# Reading a minibinder's interface with isopentenyl-diphosphate Delta-isomerase

The starting design is a helical minibinder of 90 residues that lays its first and third helices against isopentenyl-diphosphate Delta-isomerase, with the second helix near the start of the target chain.

Target sequence: MFPLVLENGDIIGAISRKEAHNGSKQLHPVVHLHVFNSKGELYLQKRPDWKDIQPGKWDTACGGHIDLGENIEIALKREVQEELGITDYIPKRIGQYVFESNCEKELIYVHKTTYNKVLHPNQEELNGGRFWTSEEIKSNLGKNIFTPNFESEYIRFFSNRE

Starting binder: GLQREYRRNSREYERLARIFRRKVRQYEDRGQDEELFNDPDFQQHLRLYIRYDKIMQRNQGEVEDPRDLREIIAILRRMNAILKRFIAAQ

The two are predicted to dock like this:
Amino acid sequence: MFPLVLENGDIIGAISRKEAHNGSKQLHPVVHLHVFNSKGELYLQKRPDWKDIQPGKWDTACGGHIDLGENIEIALKREVQEELGITDYIPKRIGQYVFESNCEKELIYVHKTTYNKVLHPNQEELNGGRFWTSEEIKSNLGKNIFTPNFESEYIRFFSNRE
Amino acid sequence: GLQREYRRNSREYERLARIFRRKVRQYEDRGQDEELFNDPDFQQHLRLYIRYDKIMQRNQGEVEDPRDLREIIAILRRMNAILKRFIAAQ
Repeated sequence: MFPLVLENGDIIGAISRKEAHNGSKQLHPVVHLHVFNSKGELYLQKRPDWKDIQPGKWDTACGGHIDLGENIEIALKREVQEELGITDYIPKRIGQYVFESNCEKELIYVHKTTYNKVLHPNQEELNGGRFWTSEEIKSNLGKNIFTPNFESEYIRFFSNRE
Repeated sequence: GLQREYRRNSREYERLARIFRRKVRQYEDRGQDEELFNDPDFQQHLRLYIRYDKIMQRNQGEVEDPRDLREIIAILRRMNAILKRFIAAQ
């Protein structure tokens, strides 16, 4: 069960996981974390080839749904621990926006952190990851290498810092 | 005082909510979403949680006003009681 929200984040109800992904496009909240190192490189994770949605594409380091009864901070900590195996980072919230795909509509709370220690990606959920330079990312935009959500979010929050 | 009471009830809610989320996931894994949504304690918790969230948002997560503190403490106590009942029935 996820909170059903307005674009400003106000909770107005709940929806099931099934309803969230059945094309109803009811707005529900998500957390994302972008992980930079001190060189300014961005950690990306490759989606498993067996995924139905965007298989084998490079995606944001960490993200997931906020569950009913869970605040943004708790949800972010849970997803980061599950996907990257870390707890000793300092997240900074940098914005929020609505993302719509073919199957769902998400209110995304966007965070970033600088982290120079070893990440412990969950091999059962992800197909590995690495740091990318900003030059590498920019030269590969529009080439169907990244997930559409990562590309739009990167352009929105990071590409205008030339 | 009010701040101590708020913190105590908030810590208890966080503990119960973690168990609640685990139970909710079990309902969903078994395909019992409709049964869960029709549960009176689930619905009562949801209504109170919506009010709780509104107080938290208007205070930017840091409740200090005594009127808001009294209101959120009352809501937390009710949610804690409902979650204890919901969990015990599982």

Every structure and ranking here is a computed prediction, with nothing measured at the bench.

Binder residues Val24, Leu36, Phe37 and Phe42 gather around the target's Met1, while Phe20, Phe42 and Leu46 meet the target's Leu68. On helix 1, Glu28 and Arg21 form salt bridges with target Arg17 and Glu70, respectively. On helix 3, Tyr49, Ile50 and Asp53 rest against target Ile11.

Each step makes one or more substitutions in the parent, the best design so far, and is compared with it.

## Around the target's N-terminus

Step 1, E28P+F37A, ranks far lower than the parent. Binder Glu28 normally pairs with target Arg17 and hydrogen-bonds to the backbone of both Arg17 and Met1, while binder Phe37 lies against that methionine. The variant cannot be placed reliably on the target. Proline lacks the carboxylate and tends to disrupt helices, and alanine gives up a broad nonpolar ring, so either could be responsible.

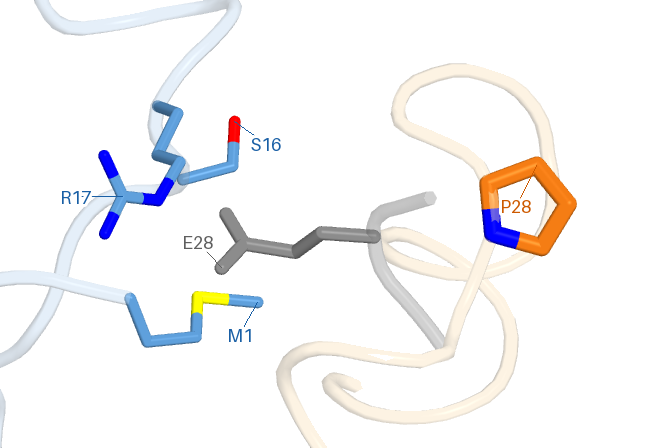
E28P, overlaid on the parent's pose near target Met1, Ser16 and Arg17, with the old side chain gray, the new one orange and target residues blue. Dashes in these pictures mark polar contacts in a single prediction; the discussion ignores those that don't recur across predictions.

## The start of helix 1 and a connecting loop

Step 2, Q3M, leaves the ranking about where it was. Neither glutamine nor methionine makes a lasting contact from this early position in helix 1, which probably explains the indifference. The parent stays.

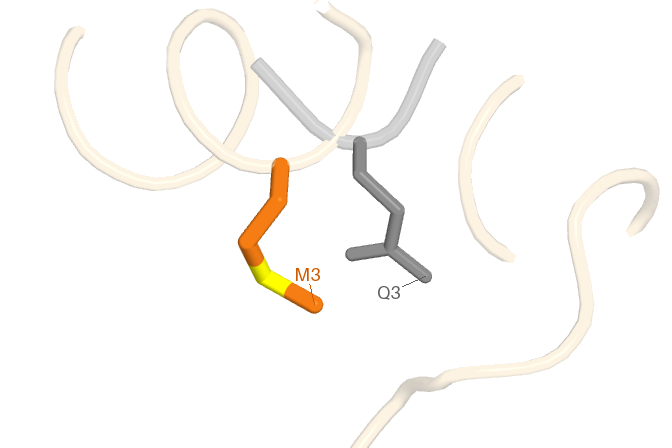
Q3M on the binder, with no target residue near enough to draw.

With D39N, step 3 also comes out roughly level and is not kept. It removes a negative charge from a binder loop, but neither the acid nor the amide steadily engages the target.

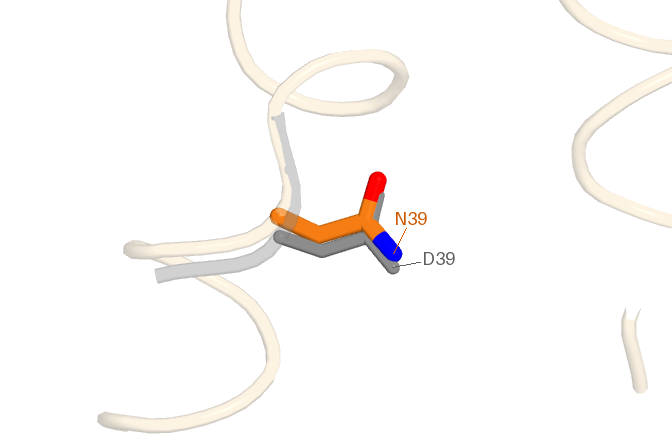
D39N, with no target residue within drawing range.

## The patch around target Leu68

Step 4 tries F42Y, and the design ranks far lower. On helix 3, the tyrosine still meets target Met1 and Leu68 as the phenylalanine does, but binder Phe20 loses its contact with Leu68. The added hydroxyl may be hard to accommodate among these nonpolar side chains, disturbing a neighbor's fit.

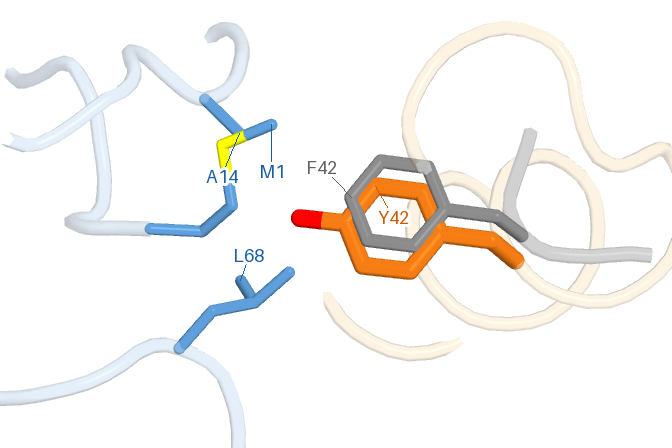
F42Y beside target Met1, Ala14 and Leu68.

D33M+L46E, in step 5, falls far below the parent. Beforehand, Asp33 on helix 2 touches target Ser16, and Leu46 on helix 3 covers target Gly13, Ala14 and Leu68. Afterward, no dependable arrangement of the complex emerges. Burying a glutamate against that nonpolar patch is a plausible cause, though its effect cannot be separated from the methionine's.

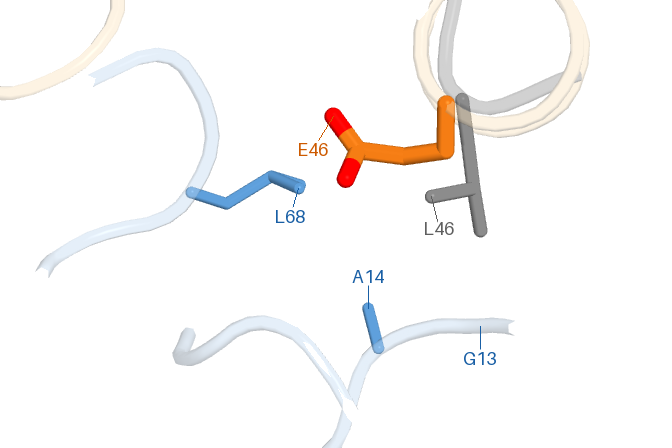
L46E, overlaid on the parent's pose beside target Gly13, Ala14 and Leu68.

Step 6 combines F20W+L46S and ranks much lower too. Tryptophan at binder position 20 preserves the contact with target Leu68, whereas serine at 46 keeps none of the leucine's contacts. Lost nonpolar coverage would fit both this step and the previous one, but the bulkier tryptophan may also contribute.

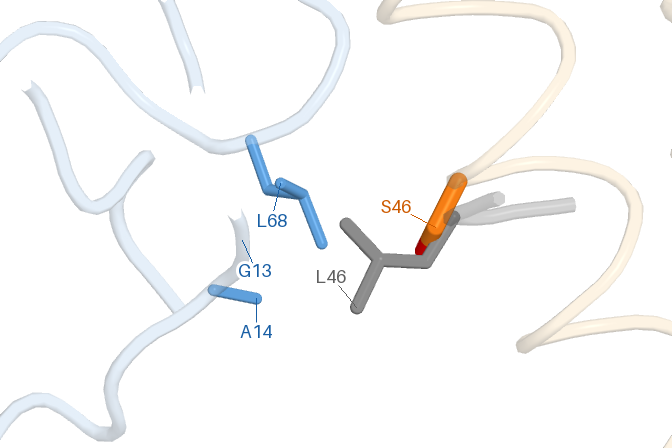
L46S facing target Gly13, Ala14 and Leu68.

## Helix 3 and the loop at target Gly9

In step 7, H45I+Q57L ranks higher and becomes the parent. Binder position 45 has no steady target contact as either residue. Binder Gln57 hydrogen-bonds to target Asp10 and the backbone of Gly9, and leucine exchanges those bonds for simple packing against Gly9.

Other contacts adjust. Binder Tyr13 gains a hydrogen bond to the backbone of target Gly69, and binder Tyr49 reaches target Pro3. The binder's Asp33 switches from target Ser16 to Met1, and its Leu46 lets go of target Leu68. Helix 3 may be seated more comfortably, but neither substitution can take the credit alone.

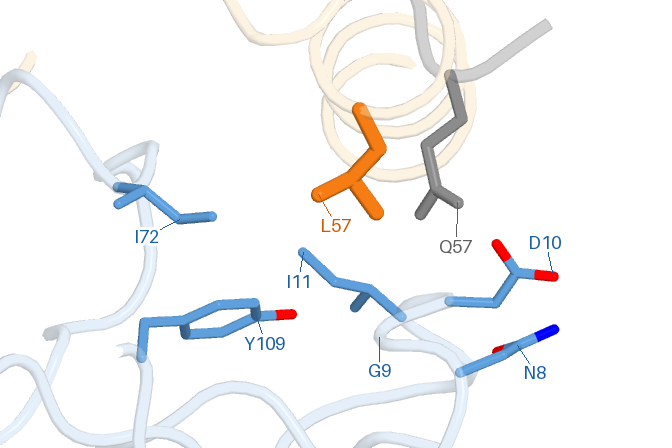
Q57L among target residues including Gly9, Asp10 and Tyr109.

## The charged face of helix 1

Step 8, R25I+Q60Y, roughly ties with the new parent and is set aside. Binder Arg25 lies against target Arg17, positive beside positive, while isoleucine only grazes target Arg17 and Asp67. In a binder loop, Gln60 brushes target Glu73, and tyrosine finds no steady partner there. Binder Arg21 also loses its salt bridge to target Glu70, which may offset any relief from repulsion.

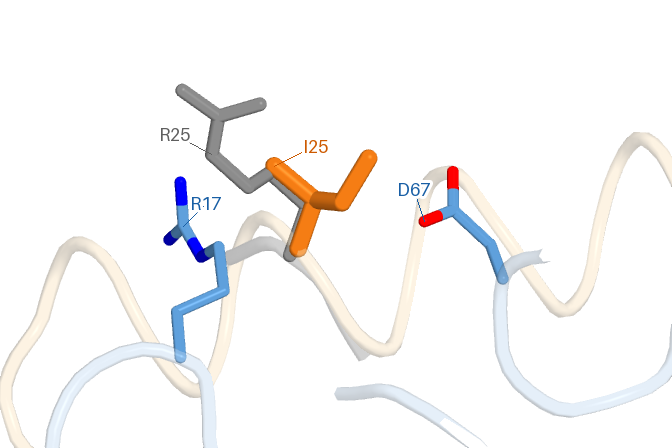
R25I near target Arg17 and Asp67.

R21M makes little difference to the ranking in step 9, so arginine stays. In this parent, binder Arg21 bridges to target Asp67 and Glu70 but also sits near the target's positive Arg78. Methionine still touches both acids without carrying a charge. Attraction and repulsion disappear together, and perhaps roughly cancel.

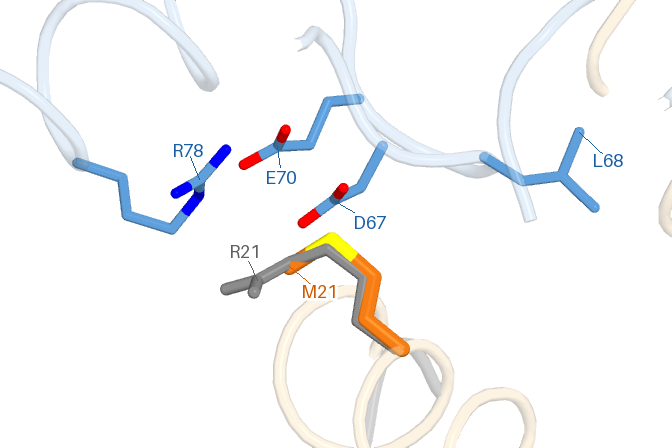
R21M with target Asp67, Leu68, Glu70 and Arg78.

Step 10 makes E14D, which ranks far lower. Binder Glu14 leans on Ile74 in a target helix, and aspartate, one methylene shorter, hardly reaches it. With the charge unchanged, the likely causes are lost reach and aspartate's weaker preference for helices.

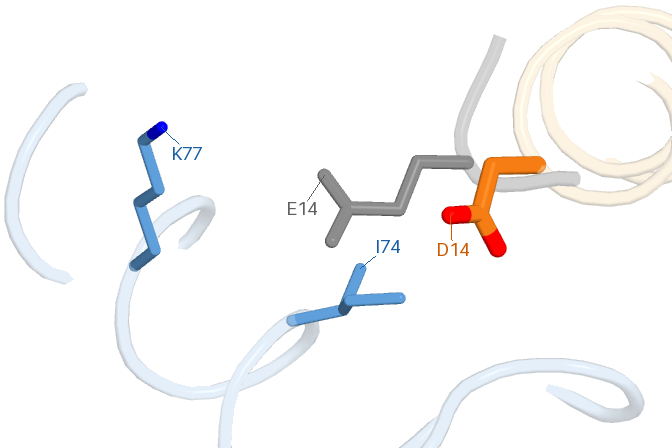
E14D opposite target Ile74 and Lys77.

## The middle of helix 3 and the target's Arg17

Y49S sends the design far down the ranking in step 11. Binder Tyr49 spans target Pro3, Ile11 and the loop from Leu68 to Glu70, hydrogen-bonding to the backbone at Gly69 and Glu70. Serine holds none of this, and the binder shifts: its Phe20 slides from target Leu68 to Gly69, its Val24 leaves target Met1, and its Glu14 approaches the like-charged target Glu73. The tyrosine appears to set the position of the whole interface.

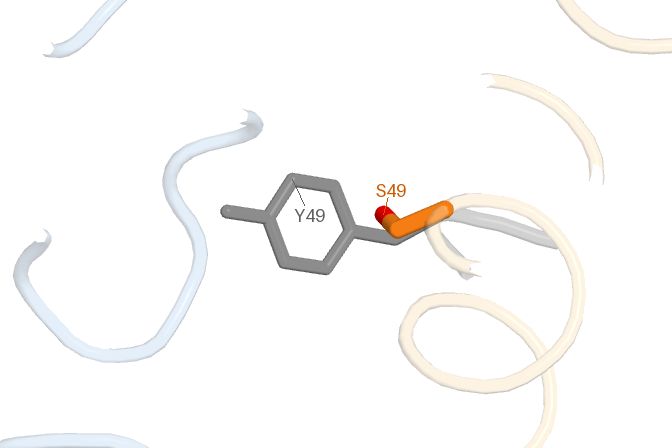
Y49S, with the old binder overlaid on the new pose and no target residue close enough to draw.

Step 12, E28K, also ranks far lower. Lysine at this helix 1 position only skims target Arg17, losing the glutamate's salt bridge and its hydrogen bonds to the target backbone at Met1 and Arg17. Binder Arg25 parts from Arg17 as well. Lysine cannot accept hydrogen bonds, a probable handicap here, and its positive charge may add repulsion.

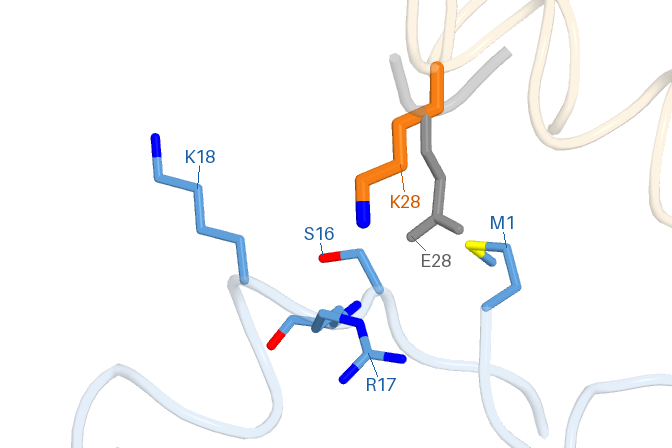
E28K beside target Met1, Ser16, Arg17 and Lys18.

For Y49F in step 13, the ranking is lower. Phenylalanine still touches target Ile11, Leu68 and Gly69, but the backbone hydrogen bonds vanish, along with the contacts to target Pro3 and Glu70. Binder Leu57 also comes away from target Gly9. The drop is smaller than with serine, suggesting that the ring and the hydroxyl each contribute.

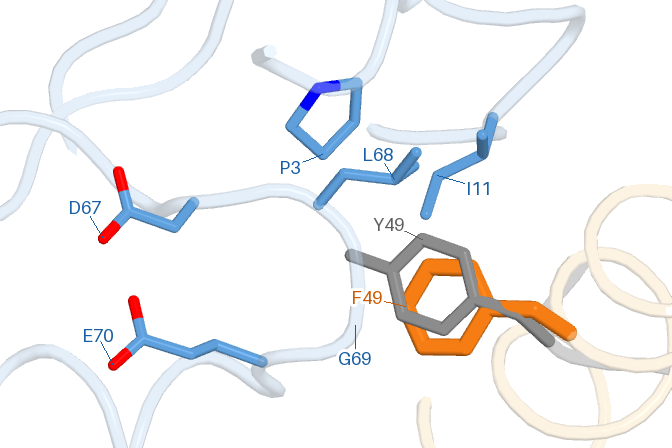
Y49F with target Pro3, Ile11 and the loop from Asp67 to Glu70.

## Around the rim of the interface

Step 14 introduces M56Q and ranks lower. Binder Met56, on helix 3, lightly brushes target Asn71 and Glu73, while glutamine brushes only Asn71. Such faint contacts do not explain the decline.

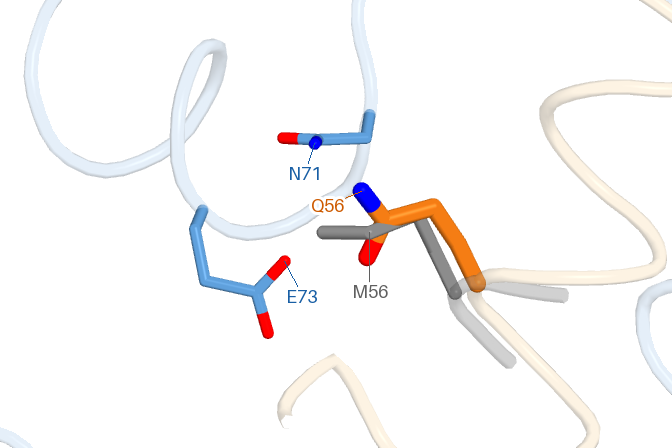
M56Q near target Asn71 and Glu73.

In step 15, D33A lands far below the parent. Binder Asp33 rests against target Met1, which alanine scarcely reaches. Farther away, binder Arg21 loses its salt bridge to target Glu70, and binder Tyr49 loses its hydrogen bond to target Gly69. The aspartate may help hold the binder at an angle that supports those distant contacts.

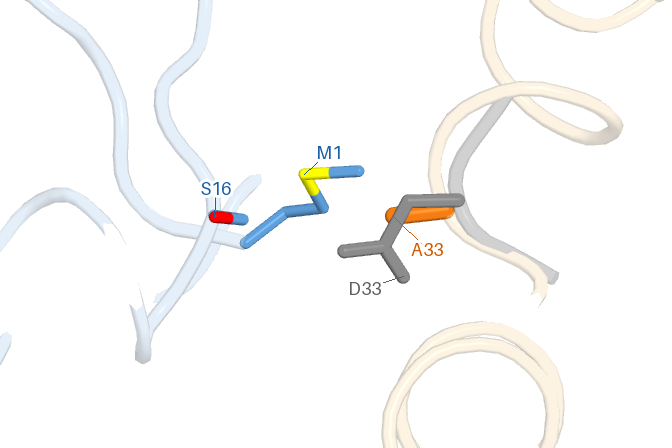
D33A next to target Met1 and Ser16.

Step 16, I50F, ranks about even and is not carried forward. Binder Ile50 touches target Ile11, and the larger ring extends along the adjoining strand to Ile12 and Gly13. Meanwhile binder Leu46 trades target Ala14 for Leu68. There seems to be room for an aromatic side chain, but the wider contact brings no clear advantage.

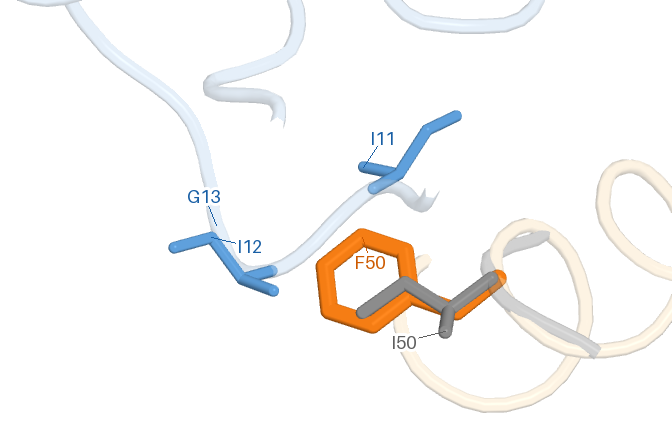
I50F along target Ile11, Ile12 and Gly13.

E28H, in step 17, ranks much lower. Histidine gives up the glutamate's interactions with target Met1 and Arg17 for a glancing touch on Lys18, and binder Arg25 no longer rests on Arg17. Like proline and lysine, it lacks a carboxylate, which suggests that this group is what suits the site.

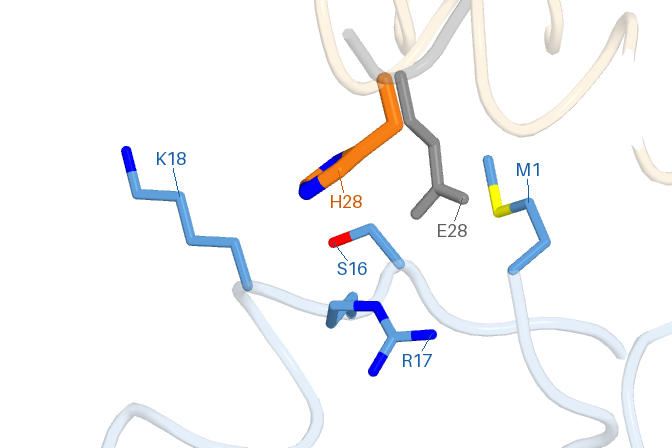
E28H beside target Met1, Ser16, Arg17 and Lys18.

Step 18 makes M56T, which ranks higher and becomes the parent. Threonine keeps the methionine's faint touch on target Asn71 and loses the one on Glu73. Glutamine does the same with the opposite outcome, so these contacts cannot account for the gain, and neither can polarity alone.

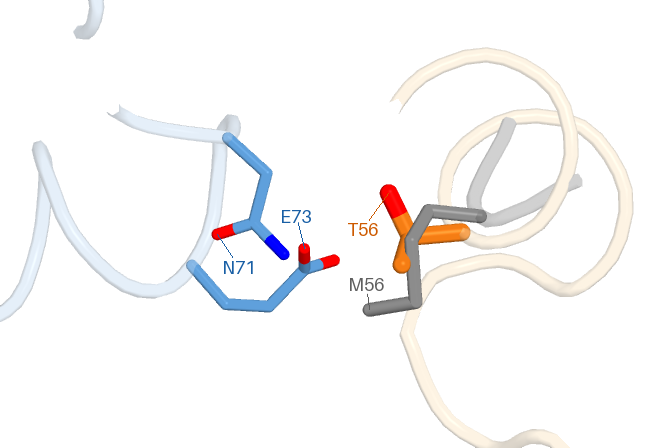
M56T near target Asn71 and Glu73.

## The interface as a whole

The best design carries H45I+M56T+Q57L. It ranks far higher than the starting design, and its interface is predicted with confidence.

Its sequence: GLQREYRRNSREYERLARIFRRKVRQYEDRGQDEELFNDPDFQQILRLYIRYDKITLRNQGEVEDPRDLREIIAILRRMNAILKRFIAAQ

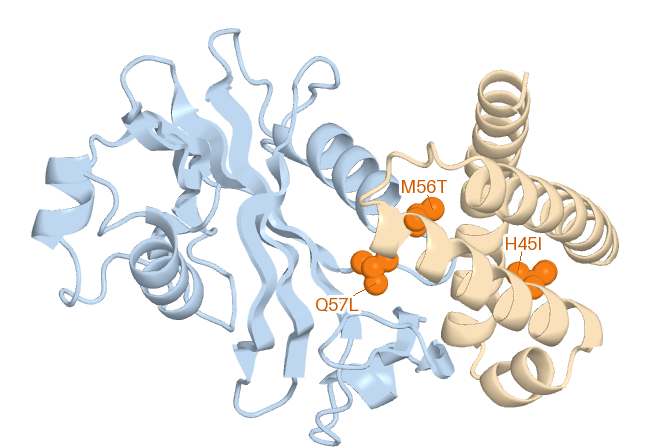
The whole complex, with the target pale blue, the binder pale orange and the side chains changed by H45I+M56T+Q57L as orange spheres.

In this model, binder Leu57 touches target Tyr109 as well as Gly9, binder Tyr52 hydrogen-bonds to target Asn71, and binder Glu14 forms a salt bridge with target Lys77. Binder Glu28 keeps its hydrogen bonds to the target backbone, although its salt bridge to Arg17 is no longer seen.

For this target, the predictions favor a tyrosine at binder position 49, with a ring to span target Ile11 and the Leu68 loop and a hydroxyl to bond with that loop's backbone. They favor glutamate at 28, facing the backbone of target Met1 and Arg17, and glutamate over aspartate at 14, within reach of target Ile74. Around target Met1 and Leu68, they prefer aspartate to alanine at binder position 33 and phenylalanine to tyrosine at 42. A nonpolar residue at 46 also looks desirable, though that evidence comes only from paired substitutions.

On the binder's third helix, Ile45 and Leu57 are favored as a pair, and threonine is favored at 56 for reasons the contacts leave open. Binder positions 3, 21, 25, 39, 50 and 60 tolerate the replacements tried. What the predictions discourage is removing the carboxylate at 28, shortening the side chains at 14, 33 or 49, and bringing polar groups into the nonpolar patch around target Leu68.